Client: The most distinctive residue of this site is an arginine on a strand, facing acidic side chains of a 71-residue minibinder. The target is a DUF4304 domain-containing protein from Gimesia, possibly just one domain of it.

Target sequence: MNQVLKELVIPKLRGIGFRGSMPHFRRLRDEQTDLLTFQFSTSGGKFVVEVAFASAGPFETSWGKIIERKKLTAHDLNNRLRLGPKVDGENDFWFIYEGANARPMHELAELLNTHIQTEAETYWNREN

Starting binder: SLTPEEMALAVSEVFDYDEKGALELAQEFIKSASKKEAAALLEELEEDAVGNKNFEKMVERLQKEFDKANN

Co-folded model of the target and the binder:
Amino acid sequence: MNQVLKELVIPKLRGIGFRGSMPHFRRLRDEQTDLLTFQFSTSGGKFVVEVAFASAGPFETSWGKIIERKKLTAHDLNNRLRLGPKVDGENDFWFIYEGANARPMHELAELLNTHIQTEAETYWNREN
Amino acid sequence: SLTPEEMALAVSEVFDYDEKGALELAQEFIKSASKKEAAALLEELEEDAVGNKNFEKMVERLQKEFDKANN
């Protein structure tokens, strides 16, 4: 699955201004940092994609640590959106590429690209 | 000509397929660019490496080689 993401997803993500390497990507905008992070299941065979954003300035954690915007990841923020179709109103979608309910990896990549271009971009712009 | 930012993007793209090739591409730029441009590349690569252990190791190696060459 990582190879398919590197071929079909990550180049497009970089094409819309994201920088970084697996699993964490950042897009530095004038007033905002956009964040996208891949999280693979420790059991293997599936992953989630979480997006977040923060103001352009340094991010302060609840215990007082300052994280520069250039080092921020979506996992540093509590307020995140998990990409993909919603199940019973839950933000709980998994991209499954092995095992039960697996889909072809190219199909998962296309689905993810669609959600990045629509759901994620709407969330990063937050004003609809 | 490629800026340090453009080169960092290229190195990061190559890293996805060929970690050794990414290292060699970065080493060639550092060797041929000004000291200021090489330092700028290293700063950009450090940002791209966050959370990726192998990429961080590559950047650490490049930083050490740059420091040695400038002492």

How do they meet?

Consultant: Every structure and binding change here is a computed prediction, not an observation. That arginine, Arg19, lies beside Gly20 and Ser21, where the binder's helix 3 and following loop sit. The binder's helix 1 meets a target helix bearing Lys6 and Arg14. Each step is compared with the baseline, the best design so far.

Client: Step 1 changes the binder's Gly51 to Glu and Phe55 to Met. The loop glycine grazes target Met22, Pro23 and His24, and Phe55 rests on target Ser21. What happens to predicted affinity?

Consultant: It falls. Glu51 hydrogen-bonds to target His24, but Met55 hardly reaches Ser21. Losing the ring's packing or the glycine's flexibility may outweigh that bond.

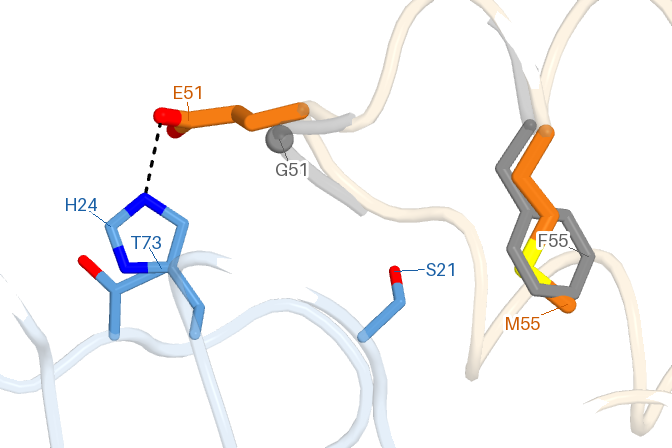
Gly51 to Glu and Phe55 to Met near target Ser21, His24 and Thr73, with old side chains gray, new ones orange and target residues blue. In every panel, a dashed line is a polar contact in that particular model; some don't hold up in repeat predictions, and the text doesn't count them.

Client: Step 2 makes Glu5 to Ala and Ser12 to Asp in helix 1. Glu5 skims target Arg19, and Ser12 skims Arg14 and Gly20. Does this compromise binding?

Consultant: Yes, in the model. Ala5 remains marginal, while Asp12 forms a salt bridge with Arg19. Confining a charge at the interface may cost more than the pairing returns, though either mutation could be responsible.

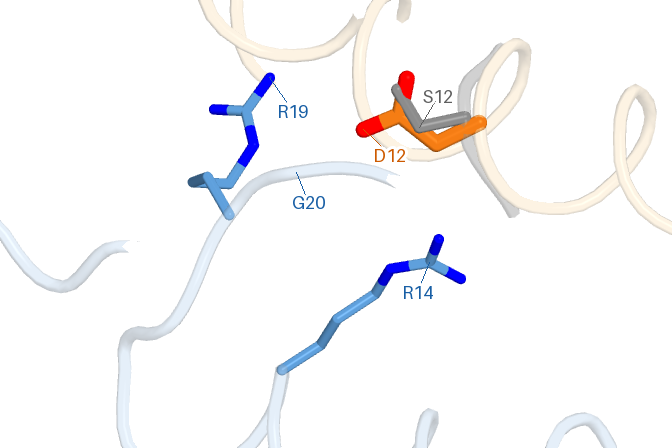
Ser12 to Asp, with target Arg14, Arg19 and Gly20.

Client: Step 3 is Asp16 to Arg with Phe55 to Ile. Asp16 lies against target Lys6 and pairs with Arg14, and Phe55 covers Ser21. Is that likely to hurt?

Consultant: Yes, badly, and no reliable complex is predicted. Arg16 would put a positive charge among basic target residues, a plausible cause alongside the lost ring.

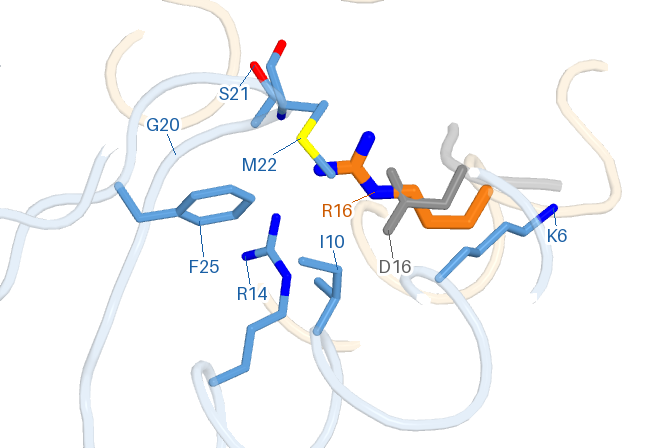
Asp16 to Arg, with target residues including Lys6, Ile10 and Arg14.

Client: Step 4 takes Glu46 to Arg and Asn52 to Gln. Glu46 brushes target Lys71, while Asn52 sits on Ser21 and hydrogen-bonds to the Met22 backbone. Is this deleterious?

Consultant: Severely, by prediction, leaving the binder's placement uncertain. Arg46 may repel Lys71, and the longer Gln52 may overshoot its backbone partner.

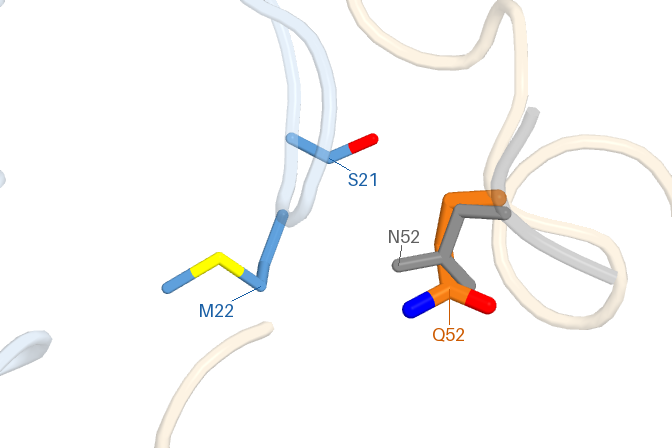
Asn52 to Gln, beside target Ser21 and Met22.

Client: Step 5 combines Asp48 to Ser with Asn52 to Trp. Asp48 salt-bridges target Arg19 and hydrogen-bonds to Gly20 and Ser21, next to Asn52's hold on Met22. How does predicted affinity change?

Consultant: It drops sharply, with no dependable pose. Serine cannot supply the charge, and tryptophan is probably too bulky for this close polar fit.

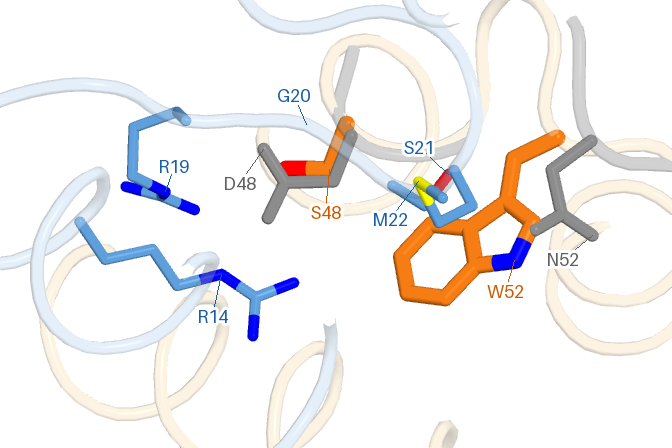
Asp48 to Ser and Asn52 to Trp, laid onto the earlier design's pose, with target Arg14, Arg19, Gly20, Ser21 and Met22.

Client: Step 6 is Tyr17 to Gln and Glu44 to Leu. Tyr17 hydrogen-bonds to the target's Lys6 backbone and leans on Glu7, and Glu44 pairs with Arg19. Is binding compromised?

Consultant: No, it is a predicted improvement, and both mutations enter the baseline. Gln17 hydrogen-bonds to target Gln3, while Leu44 has no lasting target contact. The smaller amide may fit better, or leucine may stabilize helix 3 and relieve crowding among its acids.

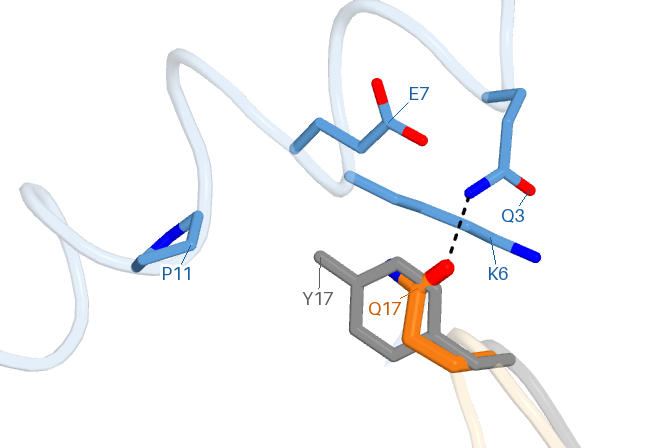
Tyr17 to Gln, with target Gln3, Lys6, Glu7 and Pro11.

Client: Step 7 makes Glu47 to Met and Phe55 to Tyr. Glu47 pairs with target Lys70 and hydrogen-bonds through its backbone to Arg26, and Phe55 lies on Ser21. Should this hurt the interaction?

Consultant: No, it probably stays about the same, so the baseline stands. Met47 keeps the backbone bond and nestles against target Arg19, Arg26, Leu28 and Lys70, perhaps offsetting the lost salt bridge. Tyr55 still covers Ser21, though the binder's Glu13 slips off Arg14.

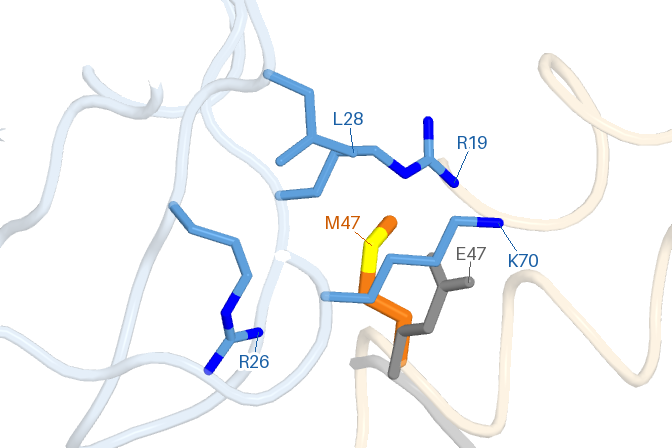
Glu47 to Met, among target Arg19, Arg26, Leu28 and Lys70.

Client: Step 8 changes Leu9 to Tyr and Gly51 to Ser. Leu9 presses on target Arg14, and Gly51 lightly touches the stretch from Met22 to His24. Is that deleterious?

Consultant: Yes, strongly, and the model cannot settle on a pose. Tyrosine may crowd Arg14, or the loop may need a backbone shape that glycine adopts most easily.

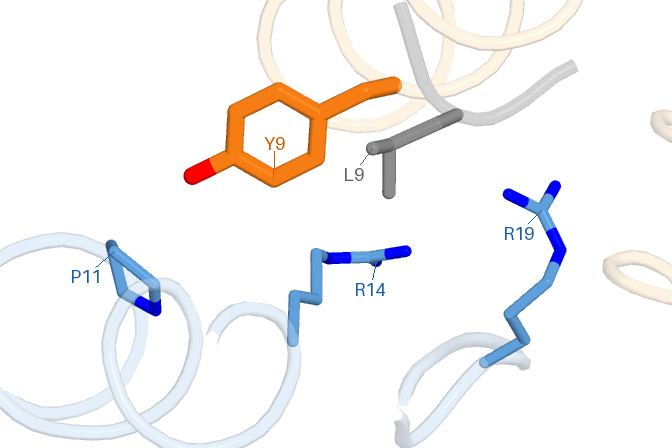
Leu9 to Tyr, with target Pro11, Arg14 and Arg19.

Client: Step 9 is Glu46 to Asp with Phe55 to Ile. In this baseline Glu46 salt-bridges target Lys71, and Phe55 remains on Ser21. What does predicted affinity do?

Consultant: It falls steeply. Asp46 keeps the salt bridge, but Ile55 scarcely touches Ser21. A flat ring may suit that surface better, although aspartate's weaker helix preference could also contribute.

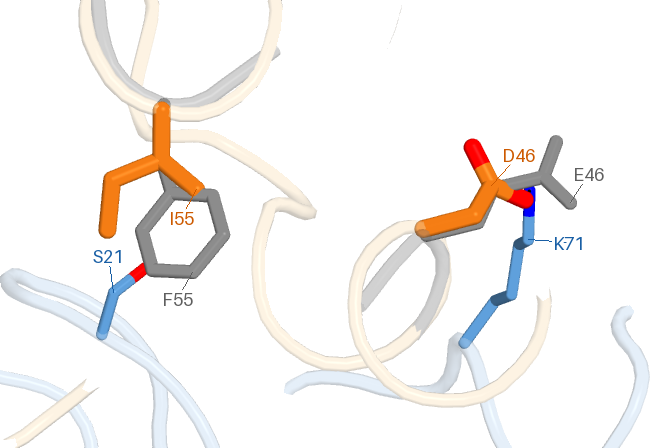
Glu46 to Asp and Phe55 to Ile, with target Ser21 and Lys71.

Client: Step 10 takes Gln17 to Glu and Glu47 to Trp. Gln17 bonds to target Gln3, and Glu47 to Lys70 and Arg26. Does this compromise binding?

Consultant: Yes, the predicted loss is large. Glu17 still bonds to Gln3 but sits near target Glu7, suggesting repulsion. Trp47 lies against Arg19, Leu28 and Lys70 and keeps the Arg26 bond, yet Leu9 leaves Arg14, so the bulk may shift the binder.

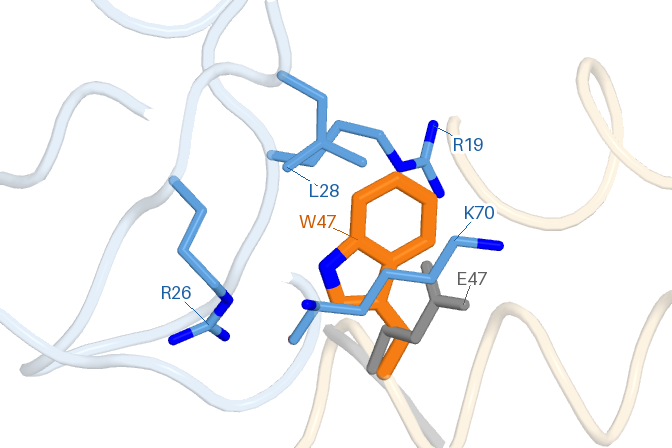
Glu47 to Trp, with target Arg19, Arg26, Leu28 and Lys70.

Client: Step 11 makes Ala8 to Tyr and Glu13 to Gln. Ala8 just reaches target Arg19, and Glu13 rests against Arg14. Is this likely to hurt?

Consultant: Yes, it likely hurts greatly. Tyr8 lies on Arg19 and bonds to the Gly20 backbone, while Gln13 only grazes Arg14. Despite new contacts nearby, the binder's Glu47 and Asp48 lose their salt bridges, and Asp48 its backbone pairing with Ser21. The ring may disrupt that network.

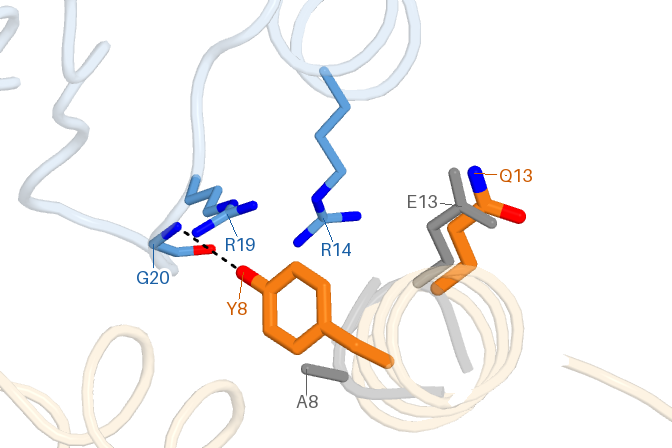
Ala8 to Tyr and Glu13 to Gln, with target Arg14, Arg19 and Gly20.

Client: Step 12 is Leu9 to His and Glu13 to Asn. Both old side chains lie against target Arg14. Is this deleterious?

Consultant: Yes, markedly so in the prediction. Asn13 hydrogen-bonds to Arg14, but His9 only brushes target Phe18 and Arg19. A hydrogen bond seems a poor trade for nonpolar packing and a nearby negative charge.

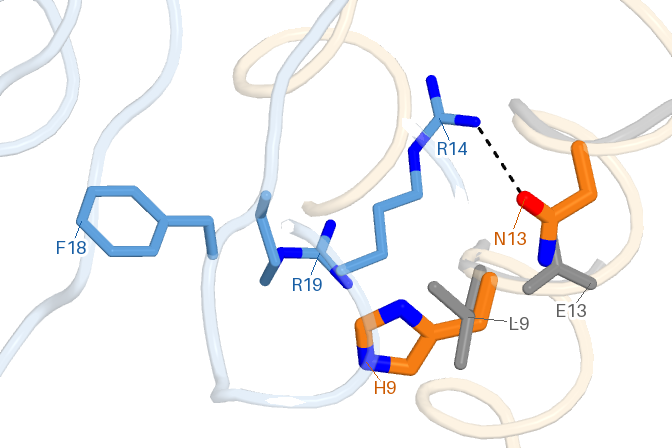
Leu9 to His and Glu13 to Asn, with target Arg14, Phe18 and Arg19.

Client: Step 13 changes Ala49 to Gly and Phe55 to Arg. Ala49 skims target Ser21, which Phe55 covers. Where does predicted affinity go?

Consultant: Far down, and no convincing complex emerges. Glycine may loosen helix 3, while arginine replaces a nonpolar ring with positive charge near a basic surface.

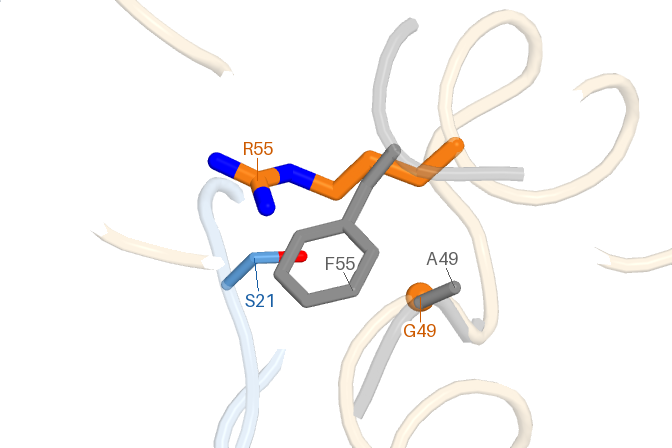
Phe55 to Arg and Ala49 to Gly, beside target Ser21.

Client: Step 14 combines Asp16 to Tyr and Asp48 to His. These aspartates salt-bridge target Arg14 and Arg19 respectively, and Asp48 also holds Ser21. Is binding compromised?

Consultant: Yes, heavily, with no trustworthy pose predicted. Swapping compact acids for rings presumably deprives both arginines of those partners and crowds the site.

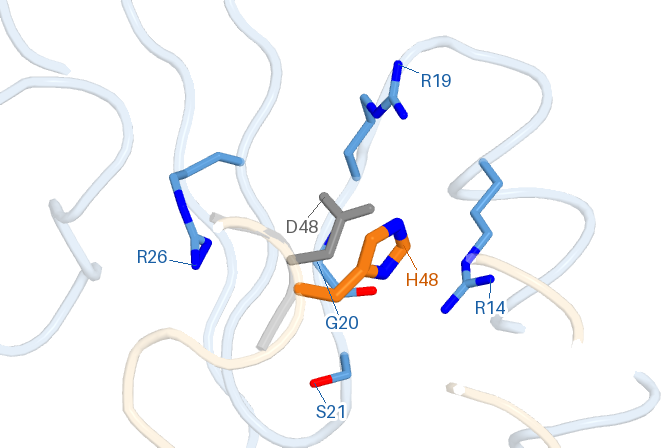
Asp48 to His, with target Arg14, Arg19, Gly20, Ser21 and Arg26.

Client: Step 15 is Ser12 to Ala and Glu56 to Lys. Ser12 grazes target Arg14 and Gly20, while Glu56, in helix 4, has no persistent target contact. Should this hurt?

Consultant: No, it should help, and both mutations join the baseline. Ala12 touches just as lightly and Lys56 stays clear, but Asp48 gains a hydrogen bond to the Gly20 backbone and Asn52 one to Ser21. The benefit may be indirect, perhaps through alanine steadying helix 1.

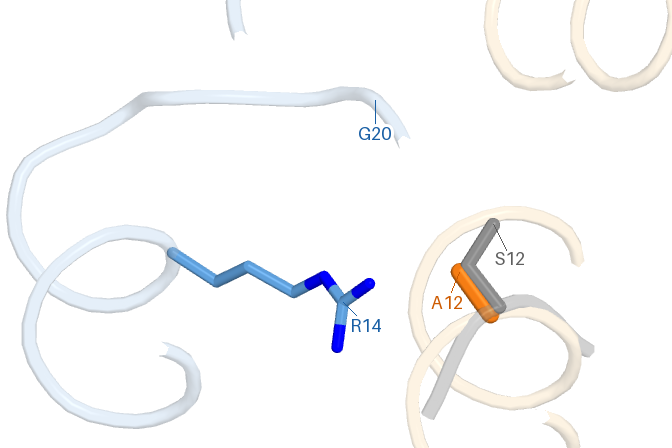
Ser12 to Ala, near target Arg14 and Gly20.

Client: Step 16 makes Glu13 to Gln and Asn52 to Asp. Glu13 leans on target Arg14, and Asn52 now hydrogen-bonds to both Ser21 and Met22. Is that deleterious?

Consultant: Yes, the computed loss is large. Gln13 stays on Arg14 without its charge, and Asp52 bonds to Ser21 and Met22 only through its backbone. Aspartate lacks asparagine's side-chain hydrogen-bond donor, which may matter here.

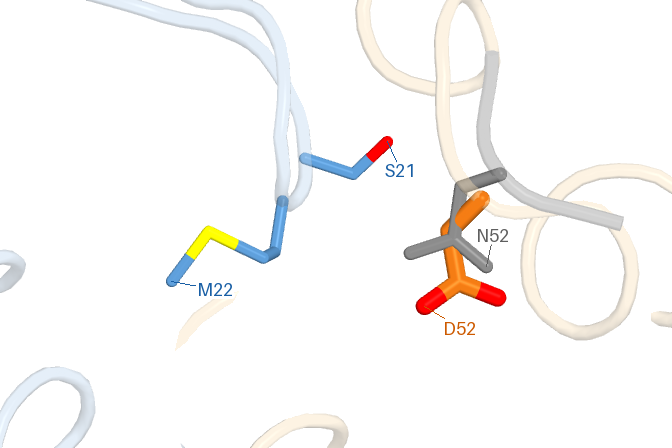
Asn52 to Asp, with target Ser21 and Met22.

Client: Step 17 takes Asp16 to Leu and Glu47 to Leu. Asp16 pairs with target Arg14, while Glu47 now pairs with Arg19 and touches Arg26 and Lys70. How does predicted affinity respond?

Consultant: It plunges, and the docking becomes unreliable. Both salt bridges are forfeited. Since an earlier baseline tolerates Met47 alongside Tyr55, I suspect the loss of Asp16 more, but leucine's branching could also fit poorly at 47.

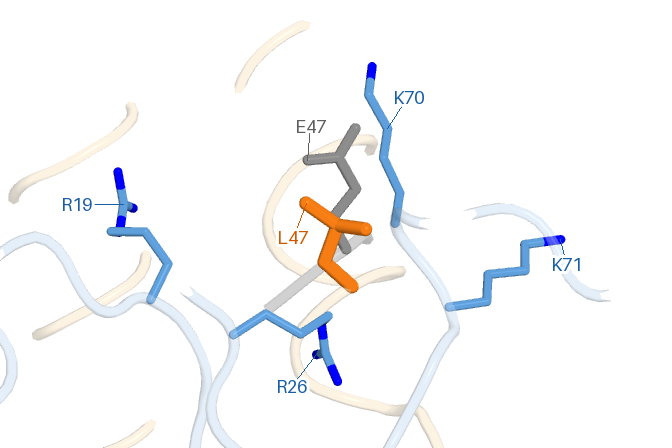
Glu47 to Leu, with target Arg19, Arg26, Lys70 and Lys71.

Client: Step 18 is Leu44 to Asp and Asp48 to Gln. Leu44 now rests on target Arg19 and bonds to it through the backbone, while Asp48 engages Arg19, Gly20 and Ser21. Does this compromise binding?

Consultant: Yes, the model expects weaker binding. Gln48 preserves the Gly20 and Ser21 bonds but not the salt bridge, and Asp44 makes no stable contact. Glu13 also leaves Arg14, and Asn52 loses its Ser21 bond. Moving the acid apparently fails to replace its pairing with Arg19.

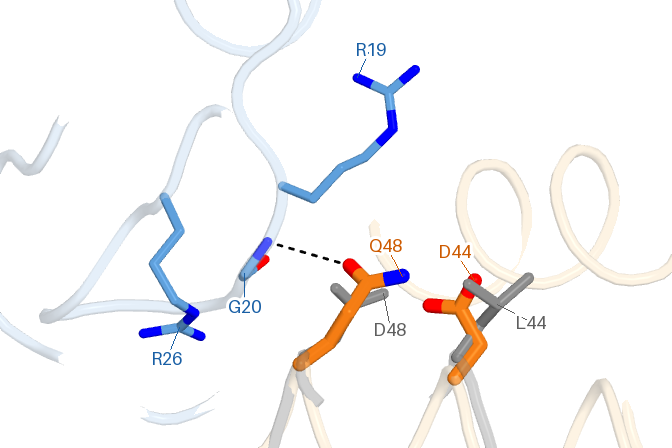
Asp48 to Gln and Leu44 to Asp, with target Arg19, Gly20 and Arg26.

Client: Step 19 changes Asp16 to Trp and Glu47 to Val. The old acids pair with target Arg14 and Arg19 respectively. Is this likely to hurt?

Consultant: Yes, greatly, and no credible pose is predicted. Neither replacement complements an arginine's charge, tryptophan may crowd the target helix, and valine is a poor helix former.

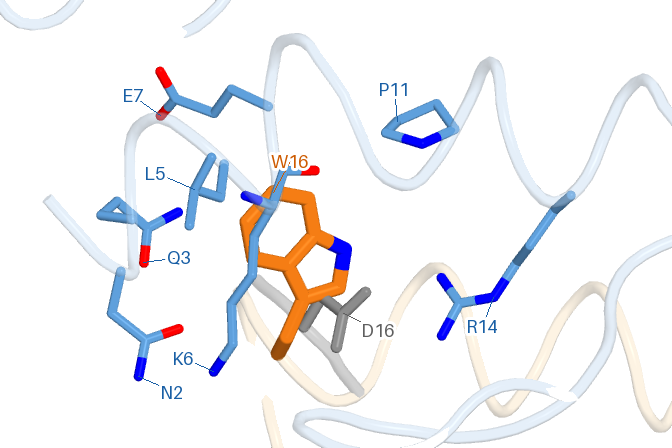
Asp16 to Trp, laid onto the earlier design's pose, with target residues including Lys6, Glu7, Pro11 and Arg14.

Client: Which design is best overall?

Consultant: The one from step 15, carrying Ser12 to Ala, Tyr17 to Gln, Glu44 to Leu and Glu56 to Lys. It is predicted to bind far better than the start, with a confidently modelled interface.

Final binder: SLTPEEMALAVAEVFDQDEKGALELAQEFIKSASKKEAAALLELLEEDAVGNKNFKKMVERLQKEFDKANN

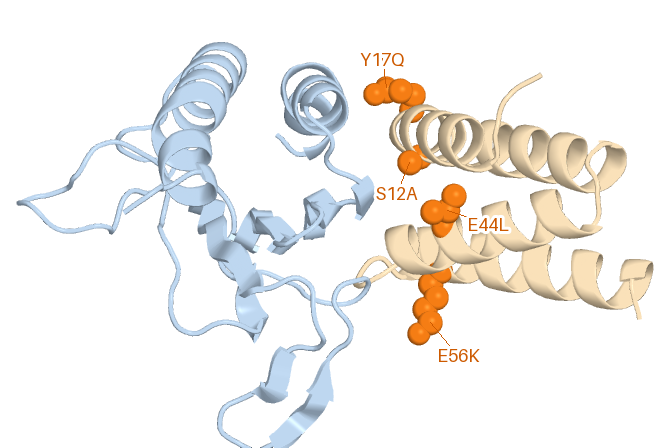
The whole final complex, with the target pale blue, the binder pale orange and side chains that differ from the start as orange spheres.

Client: What does this target want from a binder?

Consultant: The mutations come in pairs, so individual preferences are inferences. The predictions favor well-placed acids facing the target's arginines: Asp16 at Arg14, flanked by Leu9 and Glu13, and Asp48 at Arg19, also bonding to Gly20 and Ser21. Glu47 adds to that pairing, though methionine appears tolerable there. Around target Ser21 and Met22, they favor the short amide of Asn52, an aromatic ring at 55 and a flexible Gly51. Neutral Gln17, nonpolar Leu44 and small Ala12 complete the fit.

The predictions argue against positive charge at binder positions 16, 46 or 55, an acid at 17 beside target Glu7, and bulky rings at 8, 9, 16, 48 or 52. They also discourage adding a contact at the expense of the existing network around Arg14, Arg19 and Ser21.